The starting design is a 119-residue nanobody with no settled position on its target, the putative fatty acyl-CoA reductase CG5065 of Ixodes scapularis (possibly just one domain of it). Every structure and binding effect described here is a computational prediction, not a measurement.

Target: MAGEIDMLILQAVPRNVKYSKVQRFYQDEVIFITGATGFLGKALLEKLLRSCPGIERIYLLIRPKRDFSPTRRLELLLRSACFERLRQECPSSLNKLVVVDGDIREEKLGLKSGDYERLASDVSMVFHTAADVRFNQSLRNAVKINMEGTKHVLDLCHHIKKMKAVVHVSTAFAHSDLDALEERVYPSTVKPDDIISLTK

Starting nanobody: QVQLQESGGGLVQSGGSLRLSCAASRNIDFFKIMGWYRQAPGNQRELVASINRMGTTNYVDSVKGRFTISRDIAENTVYLQMNSLNPEDTAVYYCKGHERLRRKNYDYWGKGTQVTVSS

Computed backbone of the complex, before any changes:
């Protein structure tokens, strides 16, 4: 898991780049992450904040869930064991996180007026992680959510003016930790070359 | 573009309380830090209280224990609860939003609301 998160962080960076250059690649960058409350997304978020301290801001797409607002959901996430090290070692890094209330299933990500345009103007890097799938969710519904969500995220990417990288986190990467998914349930990882074609 | 609108000021007797509100025209979680400043006649504008995205607060010594800054992200509003007011708290109170993006600093100010504390 941890080693695979390192690979996701490196996937956005050109090949043969030294680790010190990886940190420079992220310097002053503004990142948009979907699925940050999920199993993979939270590990990715923690590692980015801890390993790439030059990141300027991370926008998190979080929808309300039951009685929890997006802000409350982030608060609970950040108090979890996954973020214990970050809270103790680099608590100020959490100030880089900005919640945007939305839903990947909705057109324009269901964002409030002005938030979509703000993301398009500010963001330069996108990490789209697949929806976290539990045994309460059918395989057909999980595939639909991931396919529709990917389309909506790519639509945003077409509006991003400063696009530098798009990374799509594969569900196959998370398969070993999910009991209900078939091995073939996977949105593919978006490679750096694919990112170039999206920014043209 | 960004608009900050203060309200809740007025005349109050010494020992009284007021609650100031600062409504923002955009998601206040976009600001790195928000705060309340005040300016009495003949003085420079001074920080009173601030709050960051994590909810960490800071206060000038003269208001500690009496004033409380808070925010409601859903309502895009920052509050200043002012208790145990005294005449030295008389000033125009301003809301400020501070954003830092790509090494540039951006400051946004409200128009201010008058607080007057009578003896």
């Amino acid at each position: 898991m941890a080693g695979e998160i390192d690979m996701l962080i490196l996937q956005a960076v050109p090949r043969n780049v030294k680790y010190s250059k990886v940190q420079r690649f992220y310097q002053d960058e503004v990142i948009f992450i979907t699925g940050a409350t999920g199993f993979l997304g939270k590990a990715l978020l923690e590692k980015l904040l801890r390993s790439c301290p030059g990141i300027e801001r991370i926008y998190l797409l979080i929808r309300p869930k039951r009685d929890f607002s997006p802000t409350r959901r982030l608060e609970l996430l950040l108090r979890s064991a996954c973020f214990e090290r970050l809270r103790q070692e680099c608590p100020s890094s959490l100030n880089k996180l900005v919640v945007v209330d939305g839903d990947i299933r909705e057109e324009k990500l269901g964002l409030k007026s002005g938030d979509y345009e703000r993301l398009a103007s500010d963001v330069s890097m996108v990490f789209h992680t697949a929806a976290d799938v539990r045994f309460n969710q059918s395989l057909r519904n999980a595939v639909k959510i991931n396919m529709e969500g990917t389309k909506h995220v790519l639509d945003l990417c077409h509006h991003i003016k400063k696009m530098k990288a798009v990374v799509h986190v594969s569900t196959a990467f998370a398969h070993s930790d999910l009991d209900a998914l078939e091995e073939r349930v996977y949105p593919s990882t978006v490679k750096p070359d694919d990112i170039i074609s999206l920014t043209k | 573009q960004v608009q900050l609108q203060e309200s809740g000021g007025g005349l109050v007797q010494s020992g009284g309380s007021l609650r100031l509100s600062c409504a923002a025209s955009r998601n206040i979680d976009f600001f790195k830090i928000m705060g309340w400043y005040r300016q009495a006649p003949g003085n420079q504008r001074e920080l009173v209280a601030s709050i960051n995205r994590m909810g960490t607060t800071n206060y000038v010594d003269s208001v500690k224990g009496r004033f409380t800054i808070s925010r409601d992200i859903a309502e895009n509003t920052v509050y200043l609860q002012m208790n145990s007011l005294n005449p030295e708290d008389t000033a125009v109170y301003y809301c400020k939003g501070h954003e830092r993006l790509r090494r540039k600093n951006y400051d946004y100010w409200g128009k201010g609301t008058q607080v007057t504390v009578s003896s």

Numbering runs sequentially along each chain, without an antibody scheme. Each candidate mutates the template, the best nanobody so far, and is compared with it.

## Candidate 1

The pair p.Asn52Ser in CDR2 and p.Leu101Thr in CDR3 is predicted to bind worse. Both side chains shrink, but neither design docks reliably, so contacts cannot explain the loss or assign it to either mutation.

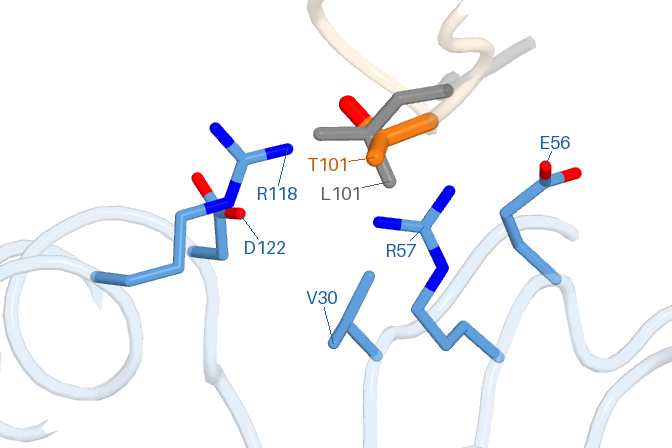
p.Leu101Thr near target Val30, Glu56 and Arg57, with the old side chain gray, the new one orange and target residues blue. These views use one predicted model apiece and draw its polar contacts as dashes; the discussion ignores those that don't recur across predictions.

## Candidate 2

Modelling estimates that p.Asn52Gln leaves binding about the same. The CDR2 amide gains a carbon and the pose stays uncertain, so the template is unchanged.

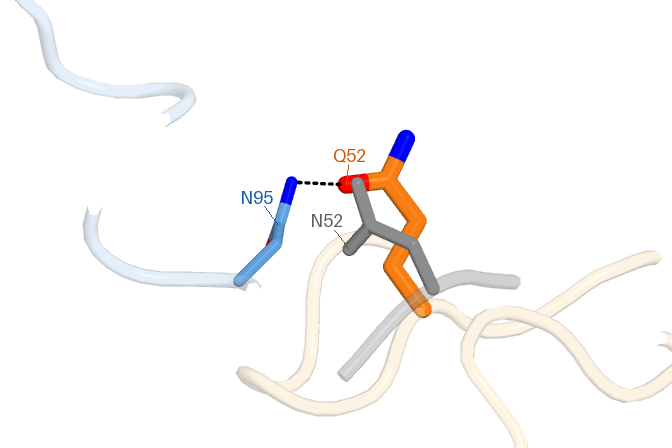
p.Asn52Gln with target Asn95.

## Candidate 3

For p.Asn27Gly in CDR1, the computed effect on complex formation is a loss. Glycine removes an amide and can loosen a loop, but there is no dependable pose in which to check either explanation.

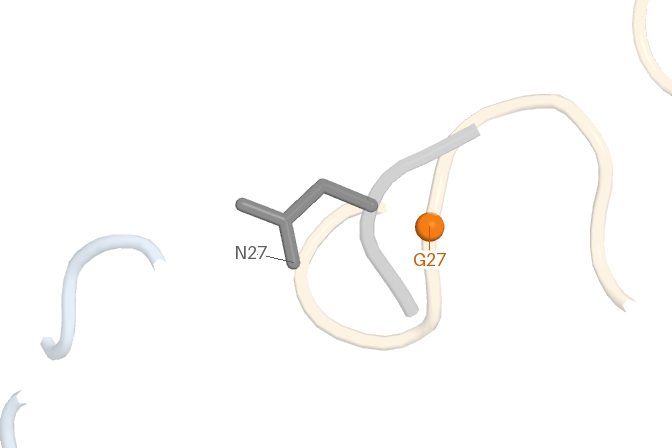
p.Asn27Gly, with the old binder laid onto the new pose and no target residue near enough to draw.

## Candidate 4

Together, p.Arg53Ser in CDR2 and p.Leu101Met in CDR3 are expected to weaken binding. One removes a charge and the other substitutes a more flexible hydrophobic chain. With placement still unresolved, the cause is unclear.

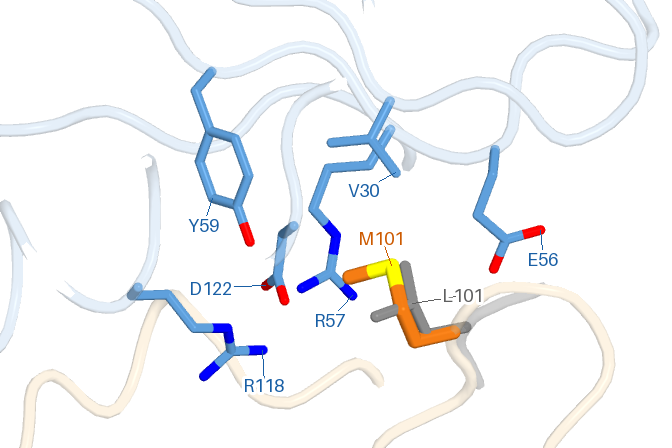
p.Leu101Met among target Val30, Glu56, Arg57 and Tyr59.

## Candidate 5

In the p.Leu101Phe variant, predicted recognition of the target is better. The leucine version had no defined pose, whereas the new CDR3 ring rests against target Val30, Glu56, Arg57 and Asp122. A broad, rigid ring plausibly suits the valine and the carbon stems of those charged residues. This becomes the template.

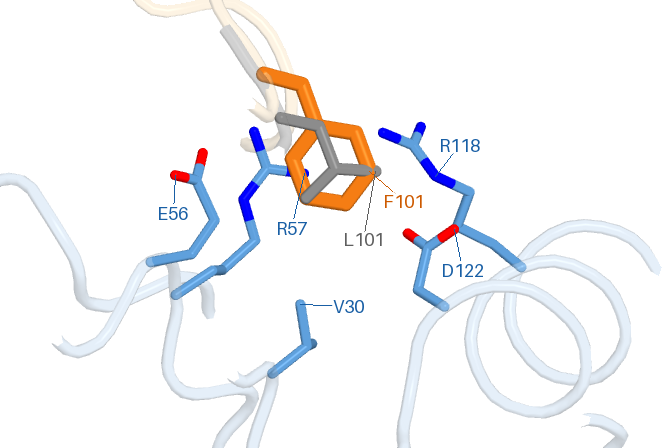
p.Leu101Phe among target Val30, Glu56, Arg57 and Asp122.

## Candidate 6

For p.Arg100Lys in CDR3, the computed verdict is neutral. Both positive side chains only graze target Glu56 and Arg57, so little seems to depend on which is present. The template keeps arginine.

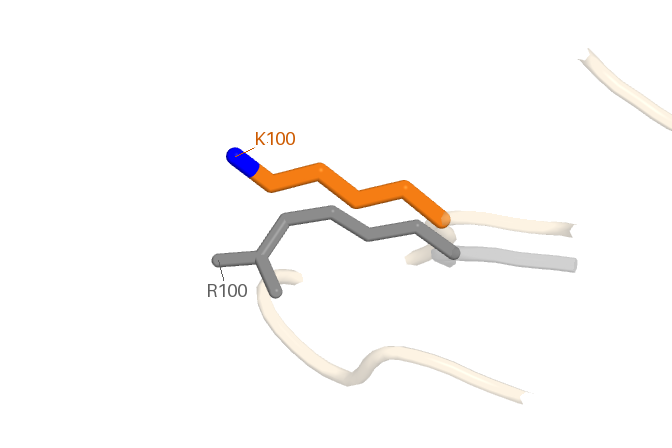
p.Arg100Lys, with no target residue near enough to draw.

## Candidate 7

Modelling estimates that p.Arg102Gly diminishes binding. The CDR3 arginine lay against target Glu56 and made hydrogen bonds involving backbone atoms with Glu56 and Asp122. Glycine removes a like-charge encounter with target Lys162, but the pose becomes uncertain, perhaps through lost packing and a floppier loop.

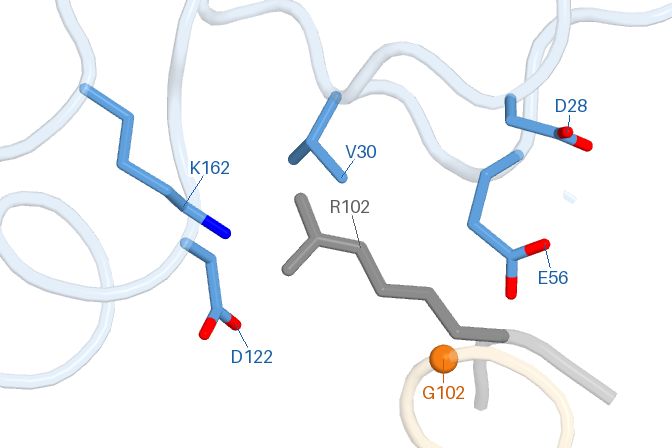
p.Arg102Gly laid onto the earlier design's pose, near target Glu56, Asp122 and Lys162.

## Candidate 8

For p.Asn52Met in CDR2, the predicted effect on complex formation is a gain. Neither residue touches the target consistently, so contacts do not explain it. The template now carries Met52 and Phe101.

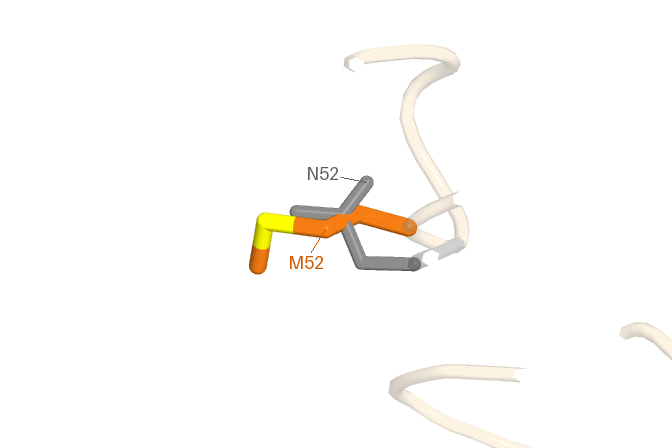
p.Asn52Met, with no target residue near enough to draw.

## Candidate 9

The CDR3 mutation p.Phe101His is expected to weaken binding greatly. Phenylalanine's seat on target Val30, Glu56, Arg57 and Asp122 gives way to an unresolved pose. Histidine is also aromatic, but smaller and polar, which suggests this patch needs a large nonpolar ring.

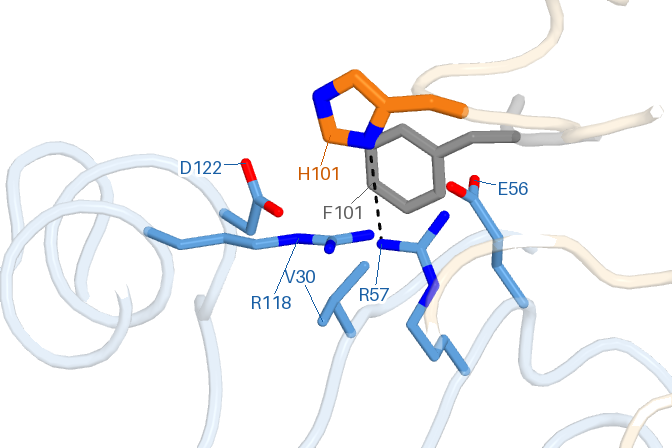
p.Phe101His among target Val30, Glu56, Arg57 and Asp122.

## Candidate 10

With p.Asp29Ile in CDR1 and p.Arg102Tyr in CDR3, predicted recognition is essentially intact. Aspartate touched target Val98 and hydrogen-bonded to the Val99 backbone; isoleucine loses that bond and contacts Val98 and Val100. Tyrosine gives up arginine's hold on target Glu56 and Asp122 to lean on Lys162.

Binder Arg103 gains contact with target Asp28, while binder Phe30 and Ile73 leave target Val98 and Thr71, respectively. Gains and losses may cancel, and the template stands.

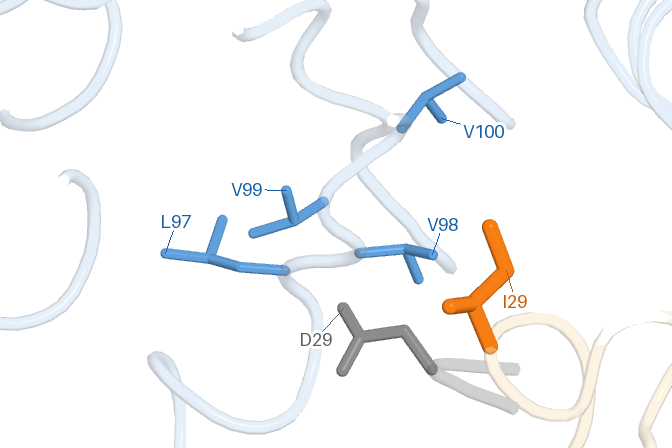
p.Asp29Ile beside target Leu97, Val98, Val99 and Val100.

## Candidate 11

For p.Asp29Leu with p.Lys32Asn, both in CDR1, the computed verdict is a large gain. Leucine replaces aspartate's packing and hydrogen bond with glancing contacts to target Thr71, Val98 and Val99. Lysine brushed target Asn95, while asparagine has no lasting partner.

Removing charge beside a valine-rich strand may help, but these sparse contacts do not explain the gain, and neither mutation can be credited alone. Both enter the template.

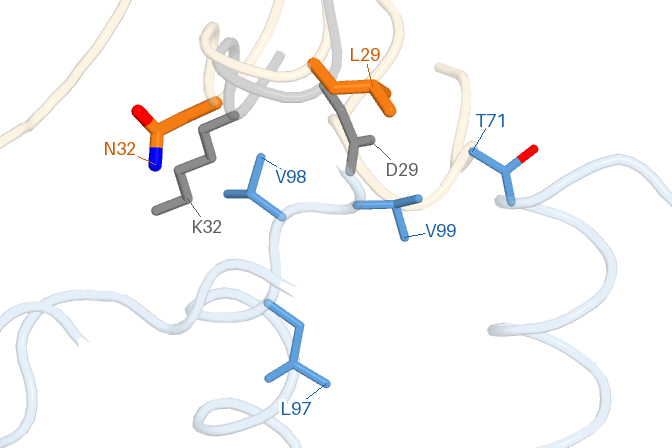
p.Asp29Leu and p.Lys32Asn with target Thr71, Leu97, Val98 and Val99.

## Candidate 12

Modelling estimates that p.Phe30His in CDR1 with p.Arg103Gln in CDR3 sharply diminishes binding. Phenylalanine spanned target Tyr59, Val98, Asp115 and Arg118; histidine keeps only Arg118, adding a hydrogen bond to it. Glutamine reduces arginine's salt bridge with target Asp28 to a faint touch.

Binder Asn27 also trades packing on target Asp115 for a hydrogen bond to the Val99 backbone. Either mutation could account for the drop.

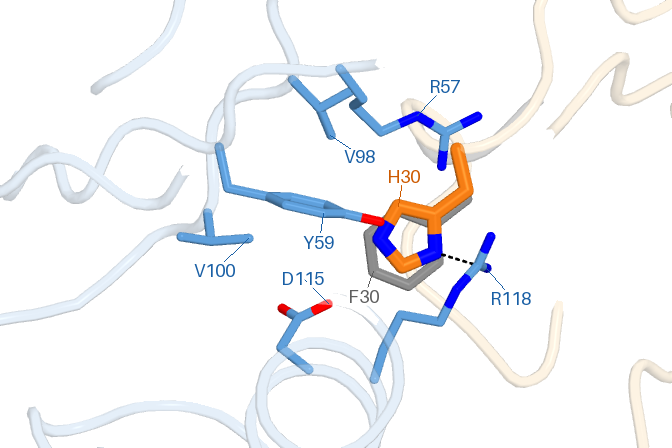
p.Phe30His among target Tyr59, Val98, Asp115 and Arg118.

## Candidate 13

For p.Arg100His in CDR3, the predicted effect on complex formation is negligible. Histidine skims target Glu56 and Arg57 just as arginine does, again suggesting a tolerant, peripheral position. The template is unchanged.

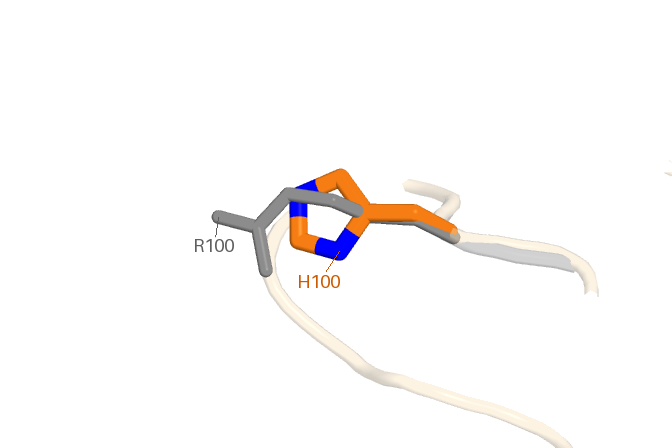
p.Arg100His, with no target residue near enough to draw.

## Candidate 14

The CDR1 mutation p.Leu29Trp is expected to weaken binding. Where leucine made light contact, tryptophan hydrogen-bonds to target Thr71 and presses against Thr71, Leu74, Leu97, Val98 and Val99.

Other contacts also form, but binder Glu99 loses its salt bridge to target Arg57, and binder Ala74 its backbone hydrogen bond to target Lys112. The bulky ring may shift the nanobody at a cost that outweighs the extra packing.

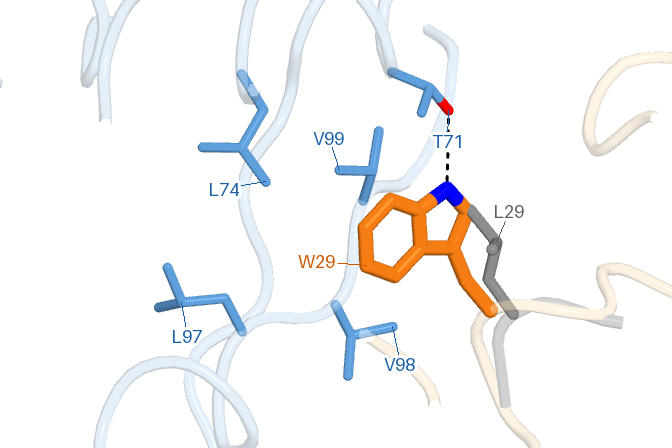
p.Leu29Trp among target Thr71, Leu74, Leu97, Val98 and Val99.

## Candidate 15

With p.Phe30Val in CDR1 and p.Arg53Lys in CDR2, predicted recognition is poorer. Valine abandons the ring's partners and touches only target Arg57. Lysine keeps arginine's hydrogen bond to the target Asn95 backbone, adds one to the Leu97 backbone and avoids the like charge of Arg57, but loses packing on Val98.

Binder Asn27 again shifts its contacts from target Asp115 toward Val99. Lost packing is a plausible cause, though the mutations' effects cannot be separated.

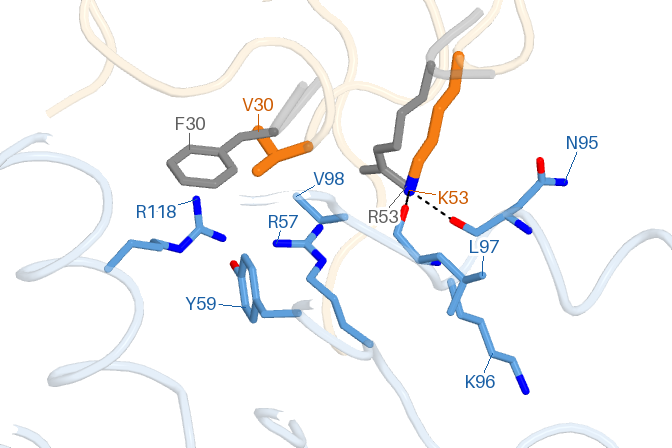
p.Phe30Val and p.Arg53Lys with target Arg57, Tyr59, Asn95, Leu97 and Val98.

## Candidate 16

For p.Asn27Ala in CDR1, the computed verdict is a large loss. Asparagine both hydrogen-bonded to and lay against target Asp115, while alanine offers only a backbone hydrogen bond. Binder Leu29 settles onto target Val99, but binder Ala74 loses its bond to target Lys112. The amide appears to anchor this edge of the interface, consistent with the earlier glycine result.

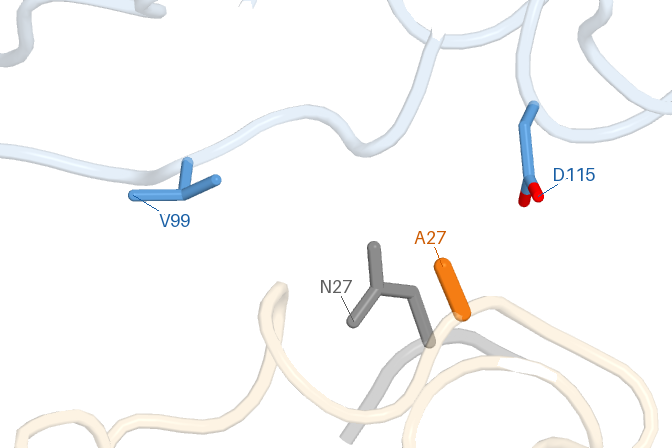
p.Asn27Ala with target Val99 and Asp115.

## Candidate 17

Modelling estimates that p.Phe30Thr in CDR1 diminishes binding. The ring's packing on target Tyr59, Val98, Asp115 and Arg118 is replaced by a backbone hydrogen bond to Arg57. Binder Asn27 again trades Asp115 packing for a bond to the target Val99 backbone, and binder Met54 reaches target Leu94. This lone mutation supports the inference that the site needs phenylalanine's broad nonpolar face.

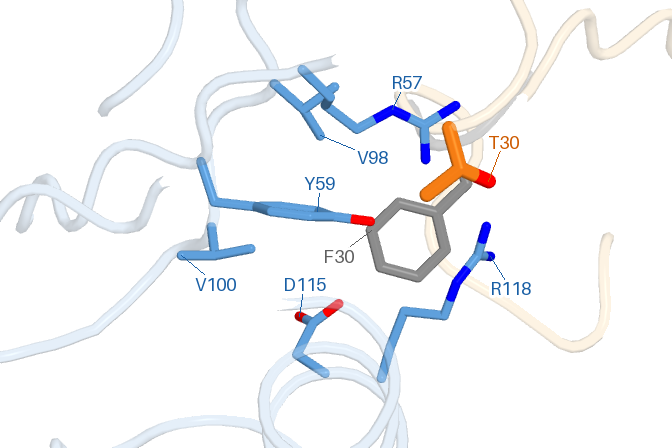
p.Phe30Thr among target Arg57, Tyr59, Val98, Asp115 and Arg118.

## The final template

The best design is candidate 11, carrying p.Asp29Leu, p.Lys32Asn, p.Asn52Met and p.Leu101Phe. It is predicted to bind far better than the starting nanobody, with a confidently modelled interface.

Final nanobody: QVQLQESGGGLVQSGGSLRLSCAASRNILFFNIMGWYRQAPGNQRELVASIMRMGTTNYVDSVKGRFTISRDIAENTVYLQMNSLNPEDTAVYYCKGHERFRRKNYDYWGKGTQVTVSS

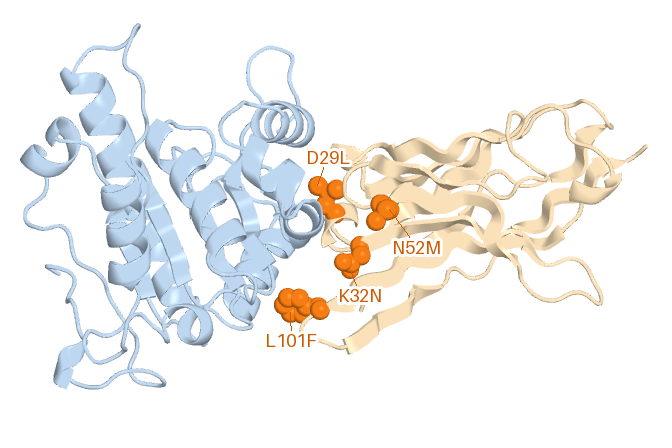
The final complex, with the target pale blue, the binder pale orange and side chains that differ from the start as orange spheres.

The predictions favor two large nonpolar rings on the binder: Phe101 against target Val30, Glu56, Arg57 and Asp122, and Phe30 across target Tyr59, Val98, Asp115 and Arg118. They also favor the amide of binder Asn27 at target Asp115. Binder position 102 seems to need a substantial side chain: arginine serves, and tyrosine is tolerated in combination with another mutation.

Supporting contacts, none tested in isolation, include salt bridges from binder Glu99 to target Arg57 and Arg118, and from binder Arg103 to target Asp28. Binder Arg53 holds target Asn95 and Val98, while framework Ile73 and Ala74 meet target Thr71 and Lys112.

On the binder, the predictions also favor Met52 and the Leu29 and Asn32 pair, for reasons the contacts leave open, and accept lysine or histidine at position 100. They argue against smaller or polar replacements for either ring, trimming Asn27, glycine at 102, and tryptophan at 29, where added packing comes with lost bonds elsewhere.